The target is an OsmC family peroxiredoxin from Chloroflexota.

Target sequence: MSNVALKWTGEDSQLFIGRDSFGHVVLSGSWPKDDPNWQEWKALKPSDLLLLSLASCSGYDVVMILGRQRQKLTNLYINVEGKQASEPPYQFTDIHMHYILEGEDLDESKVARAIQLSEERYCSVAATIRGVAKITHSYEIK

Starting minibinder sequence: GPTFENVDEFAAYIWDAIYQGMDPRKLLQIINEYFEFVREQDLSPEERRAAFQEGYEMRREALQLLAEQ

Here is the predicted structure of the unmutated complex.
Amino acid sequence: MSNVALKWTGEDSQLFIGRDSFGHVVLSGSWPKDDPNWQEWKALKPSDLLLLSLASCSGYDVVMILGRQRQKLTNLYINVEGKQASEPPYQFTDIHMHYILEGEDLDESKVARAIQLSEERYCSVAATIRGVAKITHSYEIK
Amino acid sequence: GPTFENVDEFAAYIWDAIYQGMDPRKLLQIINEYFEFVREQDLSPEERRAAFQEGYEMRREALQLLAEQ
């Protein structure tokens, strides 16, 4: 069971403090409220949190699967690009995940299978958003 | 069938088989062989506990796959 909470920090902002099910804190939104010189999100952009949750969930799976297969993974980096619809509510339509892996004698077929298994069986975030957004993936081994 | 030099090699073989979709009934048989192999190895108490724990994880996954058939 997952229970999270979010609290608005109050007037003069669109800034929120969130806590996950274990009490870990995240900050999202921006300040000051309605800044006429706004140039960028000053805290986590809400839709980017979705992309980060996907990357984190899938990354956890890939590290676990490769470790069980005794693959010597030493580094993993995941770039995620999300394309949104051009009209409100701007839902994600396409999400691409690019995995960059480093390690000792990594077996490419096992890397590819780990990514596939995460997508198809183990990643709850991917399973939740599939059908609304098309998720694709690629990888490279350095 | 295949032979293994140590617990890690056997465990990796079983995980490969799980992830490649081996029949769960066959997986359960091989996992039983894994447990017998662990009992025969000269392992420290900590190594033995870790090896059995991993065997239980493999068994849980195989039982879940069986239930999905």

All structures and binding outcomes described here are computational predictions, and none has been measured.

## Candidate 1

Swapping A12K and E61D in the starting binder is predicted to weaken binding greatly. Originally, A12 in helix 1 rests against target R70, while E61 in helix 3 forms a salt bridge with target R121 and both hydrogen-bonds to and packs against target Y122. Lysine may bring unwelcome bulk and positive charge to R70, and aspartate has less reach than glutamate. The complex cannot be modelled reliably, so both explanations are tentative.

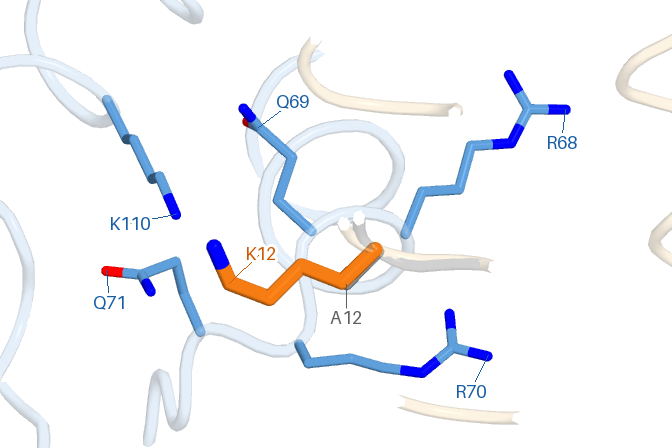
A12K is overlaid on the earlier pose near target R68, Q69, R70, Q71 and K110, with the old side chain gray, the new one orange and target residues blue. Each close-up shows one of several predicted models, with close polar atoms joined by dashes; the discussion ignores those that don't recur across predictions.

## Candidate 2

With Y19V and E61Y, predicted binding is sharply reduced. Binder Y19, in helix 1, normally lies against target I65, R68, Q69, L117 and Y122, hydrogen-bonds to R68 and makes a backbone hydrogen bond with R113. Valine lacks its ring and hydroxyl, while tyrosine at 61 has no charge to offer target R121. No dependable pose emerges to show which loss matters more.

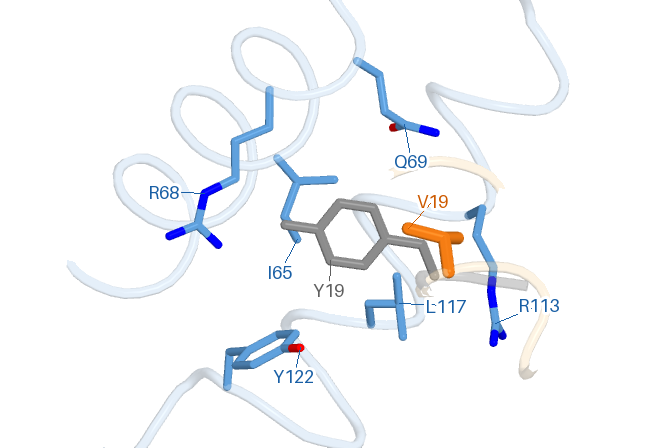
Y19V is overlaid on the earlier pose among target I65, R68, Q69, R113, L117 and Y122.

## Candidate 3

The pair D8E and D42G is predicted to strengthen binding. In binder helix 1, E8 keeps the salt bridge that D8 made with target R70, perhaps reaching it more comfortably. Loop position 42 has no lasting target contact before or after. Neither swap can be credited alone, and both carry forward into the working design.

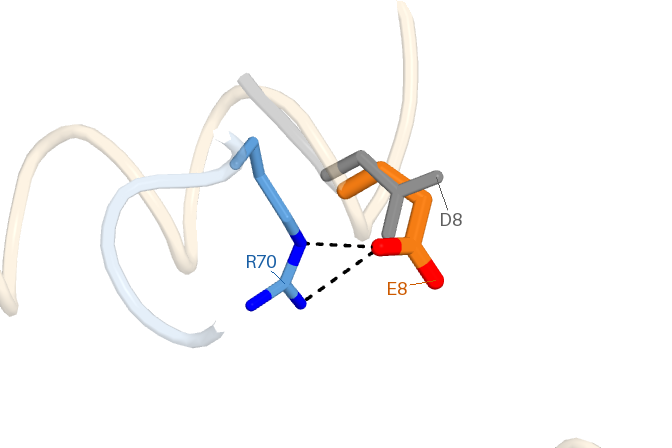
D8E is shown beside target R70.

## Candidate 4

E57D and L65V, both in binder helix 3, reduce predicted binding. E57 forms a salt bridge with target R68, which the shorter D57 only grazes. Position 65 remains at the fringe of target R121, but the bridge from binder E61 to R121 also disappears. These lost charge pairs plausibly explain the decline, and the swaps are dropped.

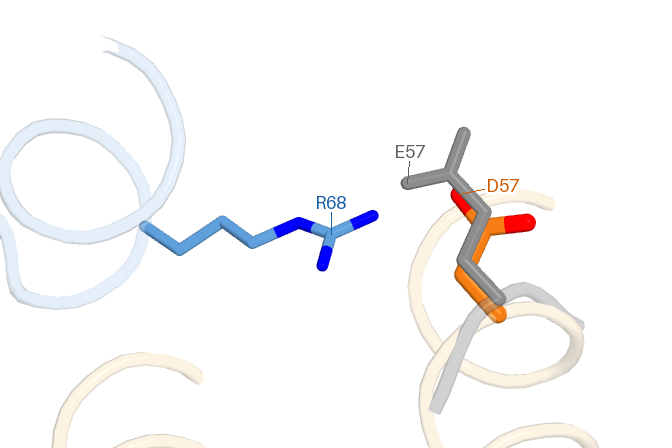
E57D is shown beside target R68.

## Candidate 5

Together, W15F, E54L, Q64T and E68L are predicted to weaken binding severely. In the working design, W15 of helix 1 lies against target R68. In helix 3, E54 and E68 form salt bridges with target R70 and R121, respectively, and Q64 skims R121. Leucines cannot replace those charges, and phenylalanine offers a smaller face than tryptophan. The candidate's placement is too uncertain to apportion the loss.

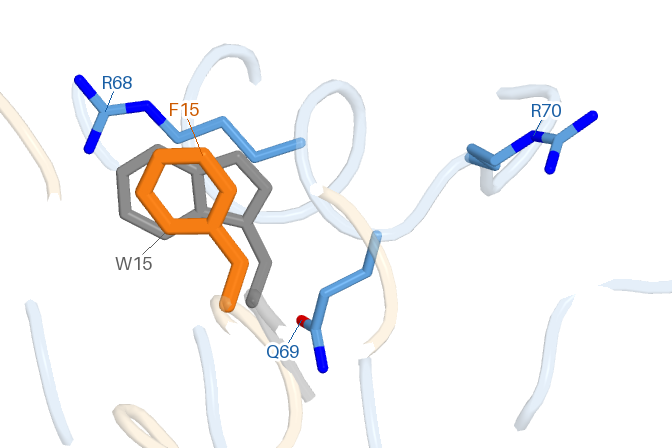
W15F is shown near target R68, Q69 and R70.

## Candidate 6

Predicted binding is greatly reduced by L65F and E68N. Binder F65 packs against target R121, which leucine only brushed. However, N68 gives up the salt bridge with R121 for marginal contact, and binder E61 loses its bridge too. Added packing apparently does not compensate for charge pairing at this arginine.

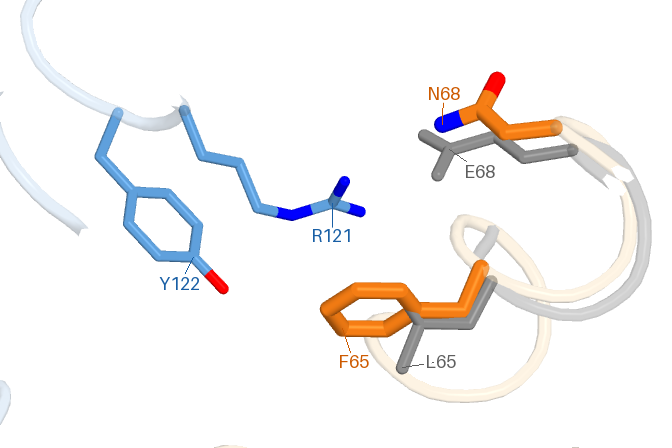
L65F and E68N are shown near target R121 and Y122.

## Candidate 7

With I14V, Q20D, F52L and L65M, predicted binding is improved. Binder positions 14 and 20 in helix 1 and 52 in helix 3 make no sustained target contact in either form, and M65 grazes target R121 as leucine did. The contacts do not explain the gain. All four swaps join the working design.

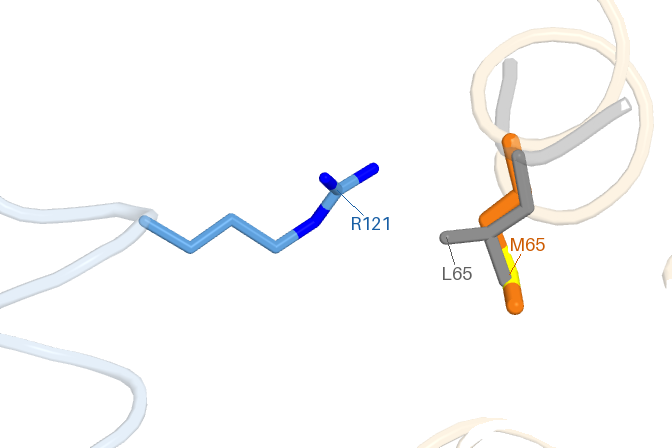
L65M is shown beside target R121.

## Candidate 8

Combining P2L with the reversions E8D, L52F and M65L is predicted to weaken binding. Binder D8 still pairs with target R70, L65 still skims target R121, and loop position 2 and helix position 52 stay clear of the interface. The result agrees with the earlier gains, but no contact change identifies a cause. The working design stands.

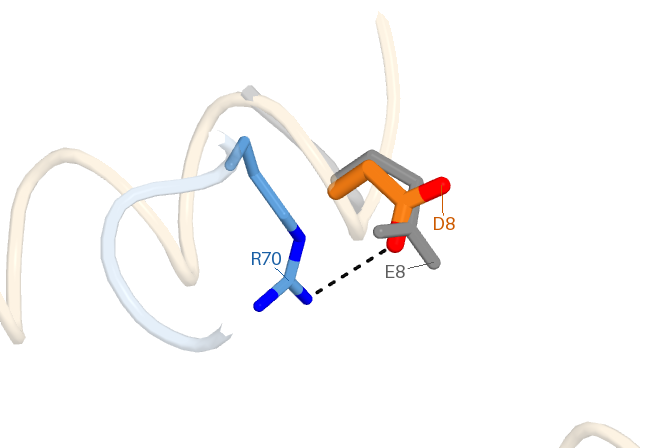
E8D is shown beside target R70.

## Candidate 9

T3D and R39K leave predicted binding essentially unchanged. Neither binder position, 3 in a loop or 39 in helix 2, engages the target steadily before or after, which fits the neutral result. The pair is not retained.

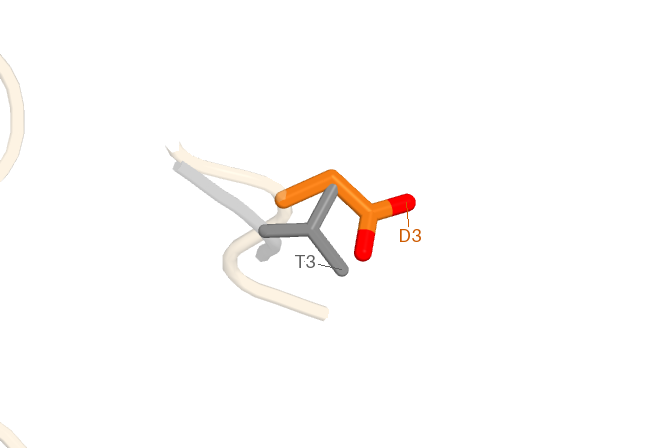
T3D is shown with no target residue close enough to draw.

## Candidate 10

E8D with E61K is predicted to weaken binding substantially. Binder D8 preserves the salt bridge to target R70. K61, however, loses the bridge to target R121 and the hydrogen bond to target Y122, which it now only brushes. Since the starting design also has D8, reversing the charge near R121 is the likelier main cause.

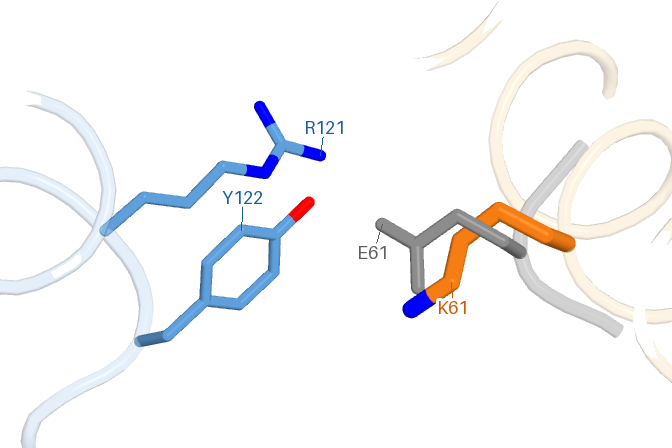
E61K is shown near target R121 and Y122.

## Candidate 11

For W15D, E61Q and M65Q, predicted binding is markedly reduced. Aspartate removes the binder ring that lay against target R68. Glutamine at 61 keeps glutamate's length but not the charge that paired with target R121, and position 65 had only slight contact with R121 to lose. The model settles on no trustworthy arrangement, leaving the individual effects unresolved.

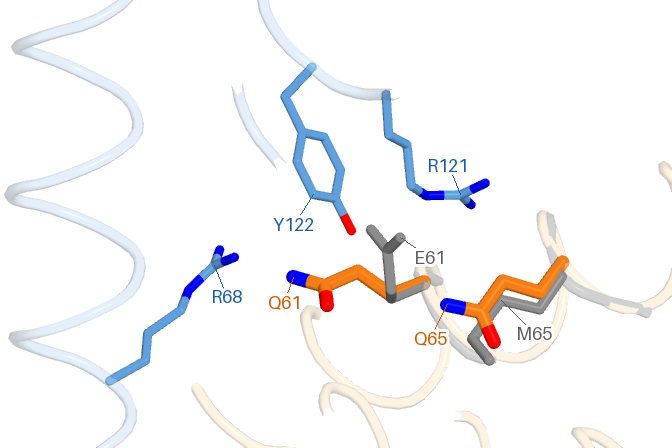
E61Q and M65Q are overlaid on the earlier pose near target R68, R121 and Y122.

## Candidate 12

The swaps E8R, E61D and E68R are predicted to weaken binding greatly. Binder R8 packs against target R70 and binder R68 approaches target R121, replacing salt bridges with like-charge pairs. Binder R60 also comes close to target R68. D61 loses its hold on target R121 and Y122 and merely grazes target R68. Repulsion and lost pairing probably both contribute.

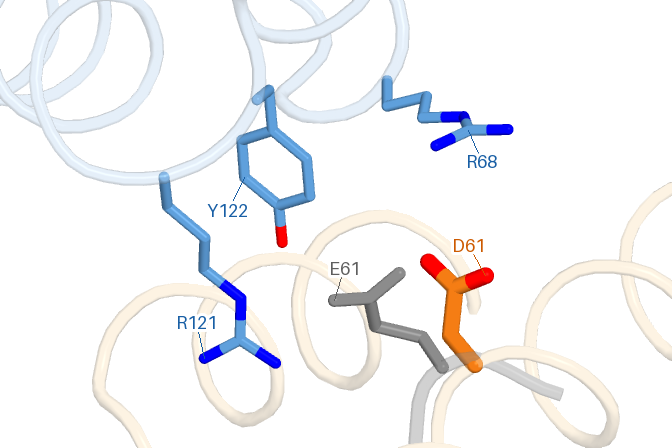
E61D is shown near target R68, R121 and Y122.

## Candidate 13

A large reduction in predicted binding follows E8I and D16E. Binder I8 packs against target R70 and makes a backbone hydrogen bond with it, but cannot form the salt bridge. Further along helix 1, D16 had bridged to target K110 and hydrogen-bonded to target Q69. E16 keeps the bridge and packs against K110 but loses Q69, suggesting that a longer acid is not always a better fit. Either loss could matter.

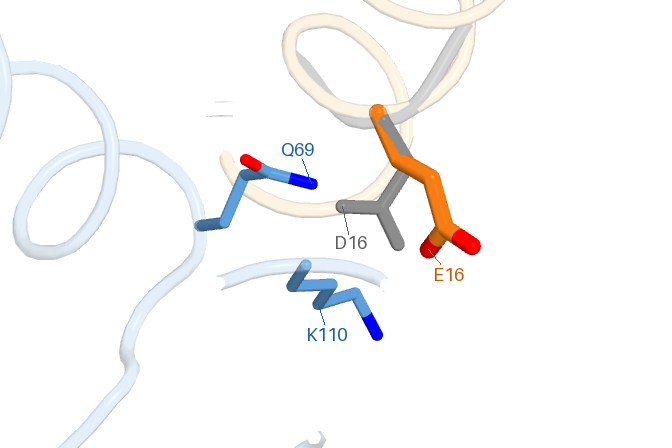
D16E is shown near target Q69 and K110.

## Candidate 14

R25K, R39K and A67K are predicted to strengthen binding. Binder positions 25 and 39 in helix 2 and 67 in helix 3 have no persistent target contact with either side chain, so the contacts offer no explanation. R39K also appeared in the neutral candidate 9, hinting that the other swaps matter more. All three enter the working design.

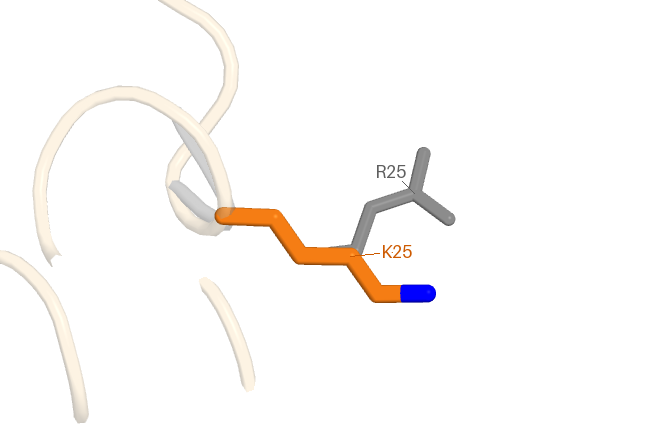
R25K is shown with no target residue close enough to draw.

## Candidate 15

When Y19V is paired with E61N, predicted binding is steeply reduced. Binder V19 packs against target Q69, R113 and L117 and retains the backbone hydrogen bond with R113, but loses target I65, R68 and Y122. The short, neutral N61 only skims target R68 and Y122 and makes no bridge to R121. Both swaps loosen the hold on Y122, which may compound their effects.

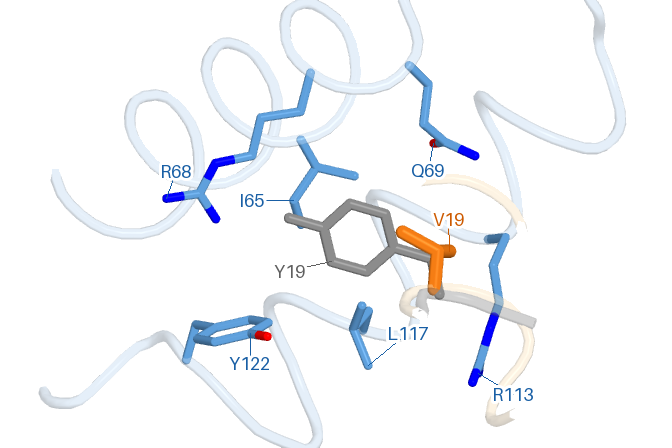
Y19V is shown among target I65, R68, Q69, R113, L117 and Y122.

## Candidate 16

E8D and A12N are predicted to weaken binding. Binder D8 keeps the salt bridge with target R70 and also packs against it, while N12 lies against R70 as alanine did. No lost contact explains the decline. A shorter acid at 8 or a larger, polar residue at 12 may simply fit less well, and neither is kept.

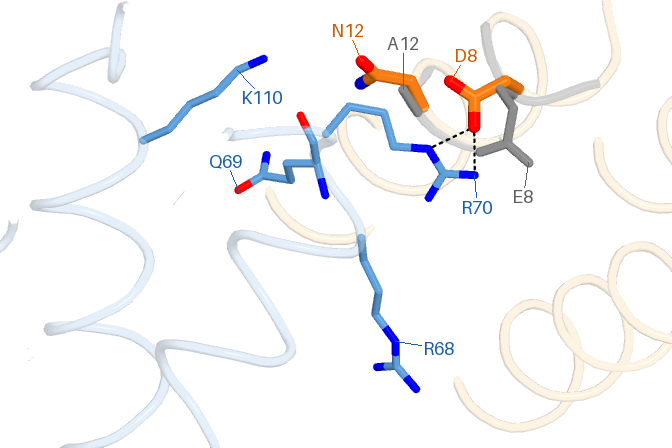
A12N and E8D are shown near target R68, Q69, R70 and K110.

## Candidate 17

With W15E and D16S, predicted binding is heavily reduced. Glutamate could in principle pair with target R68, but lacks the broad face of binder W15. Serine removes the charge that binder D16 presented to target K110 and may also lose target Q69. These remain inferences, because the candidate cannot be positioned on the target with any certainty.

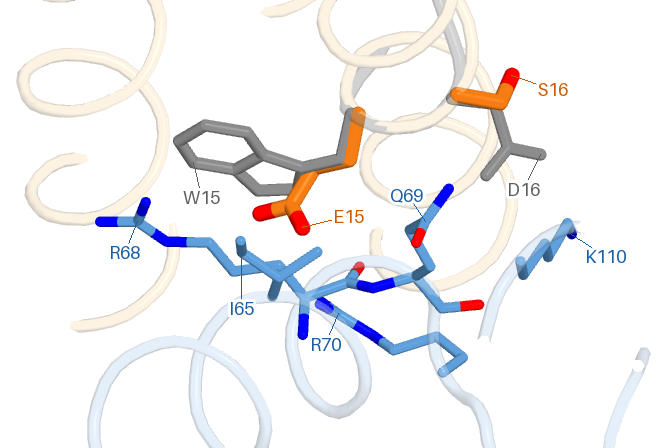
W15E and D16S are overlaid on the earlier pose near target I65, R68, Q69, R70 and K110.

## Final design and target preferences

The best design overall is candidate 14, which carries D8E, I14V, Q20D, R25K, R39K, D42G, F52L, L65M and A67K. Its interface is modelled with confidence, and its predicted binding is greatly improved over the start, although the main contacts are the same.

Final sequence: GPTFENVEEFAAYVWDAIYDGMDPKKLLQIINEYFEFVKEQGLSPEERRAALQEGYEMRREALQMLKEQ

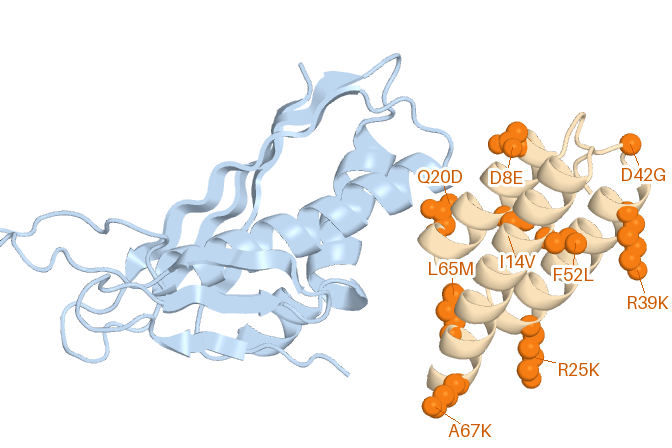
The final complex is shown with the target pale blue, the binder pale orange and side chains that differ from the start as orange spheres.

The predictions favor acidic side chains on binder helices 1 and 3 that meet the target's positive charges. Binder E8 and E54 pair with target R70, E57 with R68, and E61 and E68 with R121. Length appears to matter: glutamate is favored at 57 and 61, and more tentatively at 8, whereas aspartate at 16 engages both target K110 and Q69. Every candidate that replaces E61 is predicted to bind far more weakly, though each carries other swaps too.

Alongside these acids, the predictions favor a small alanine at binder position 12 against target R70, tryptophan at 15 against target R68, and tyrosine at 19 spanning target I65, R68, Q69, L117 and Y122. They disfavor shrinking those rings, trading salt bridges for packing, and placing positive charges opposite the target's arginines. Because swaps were always combined, these preferences rest on recurring patterns rather than isolated tests.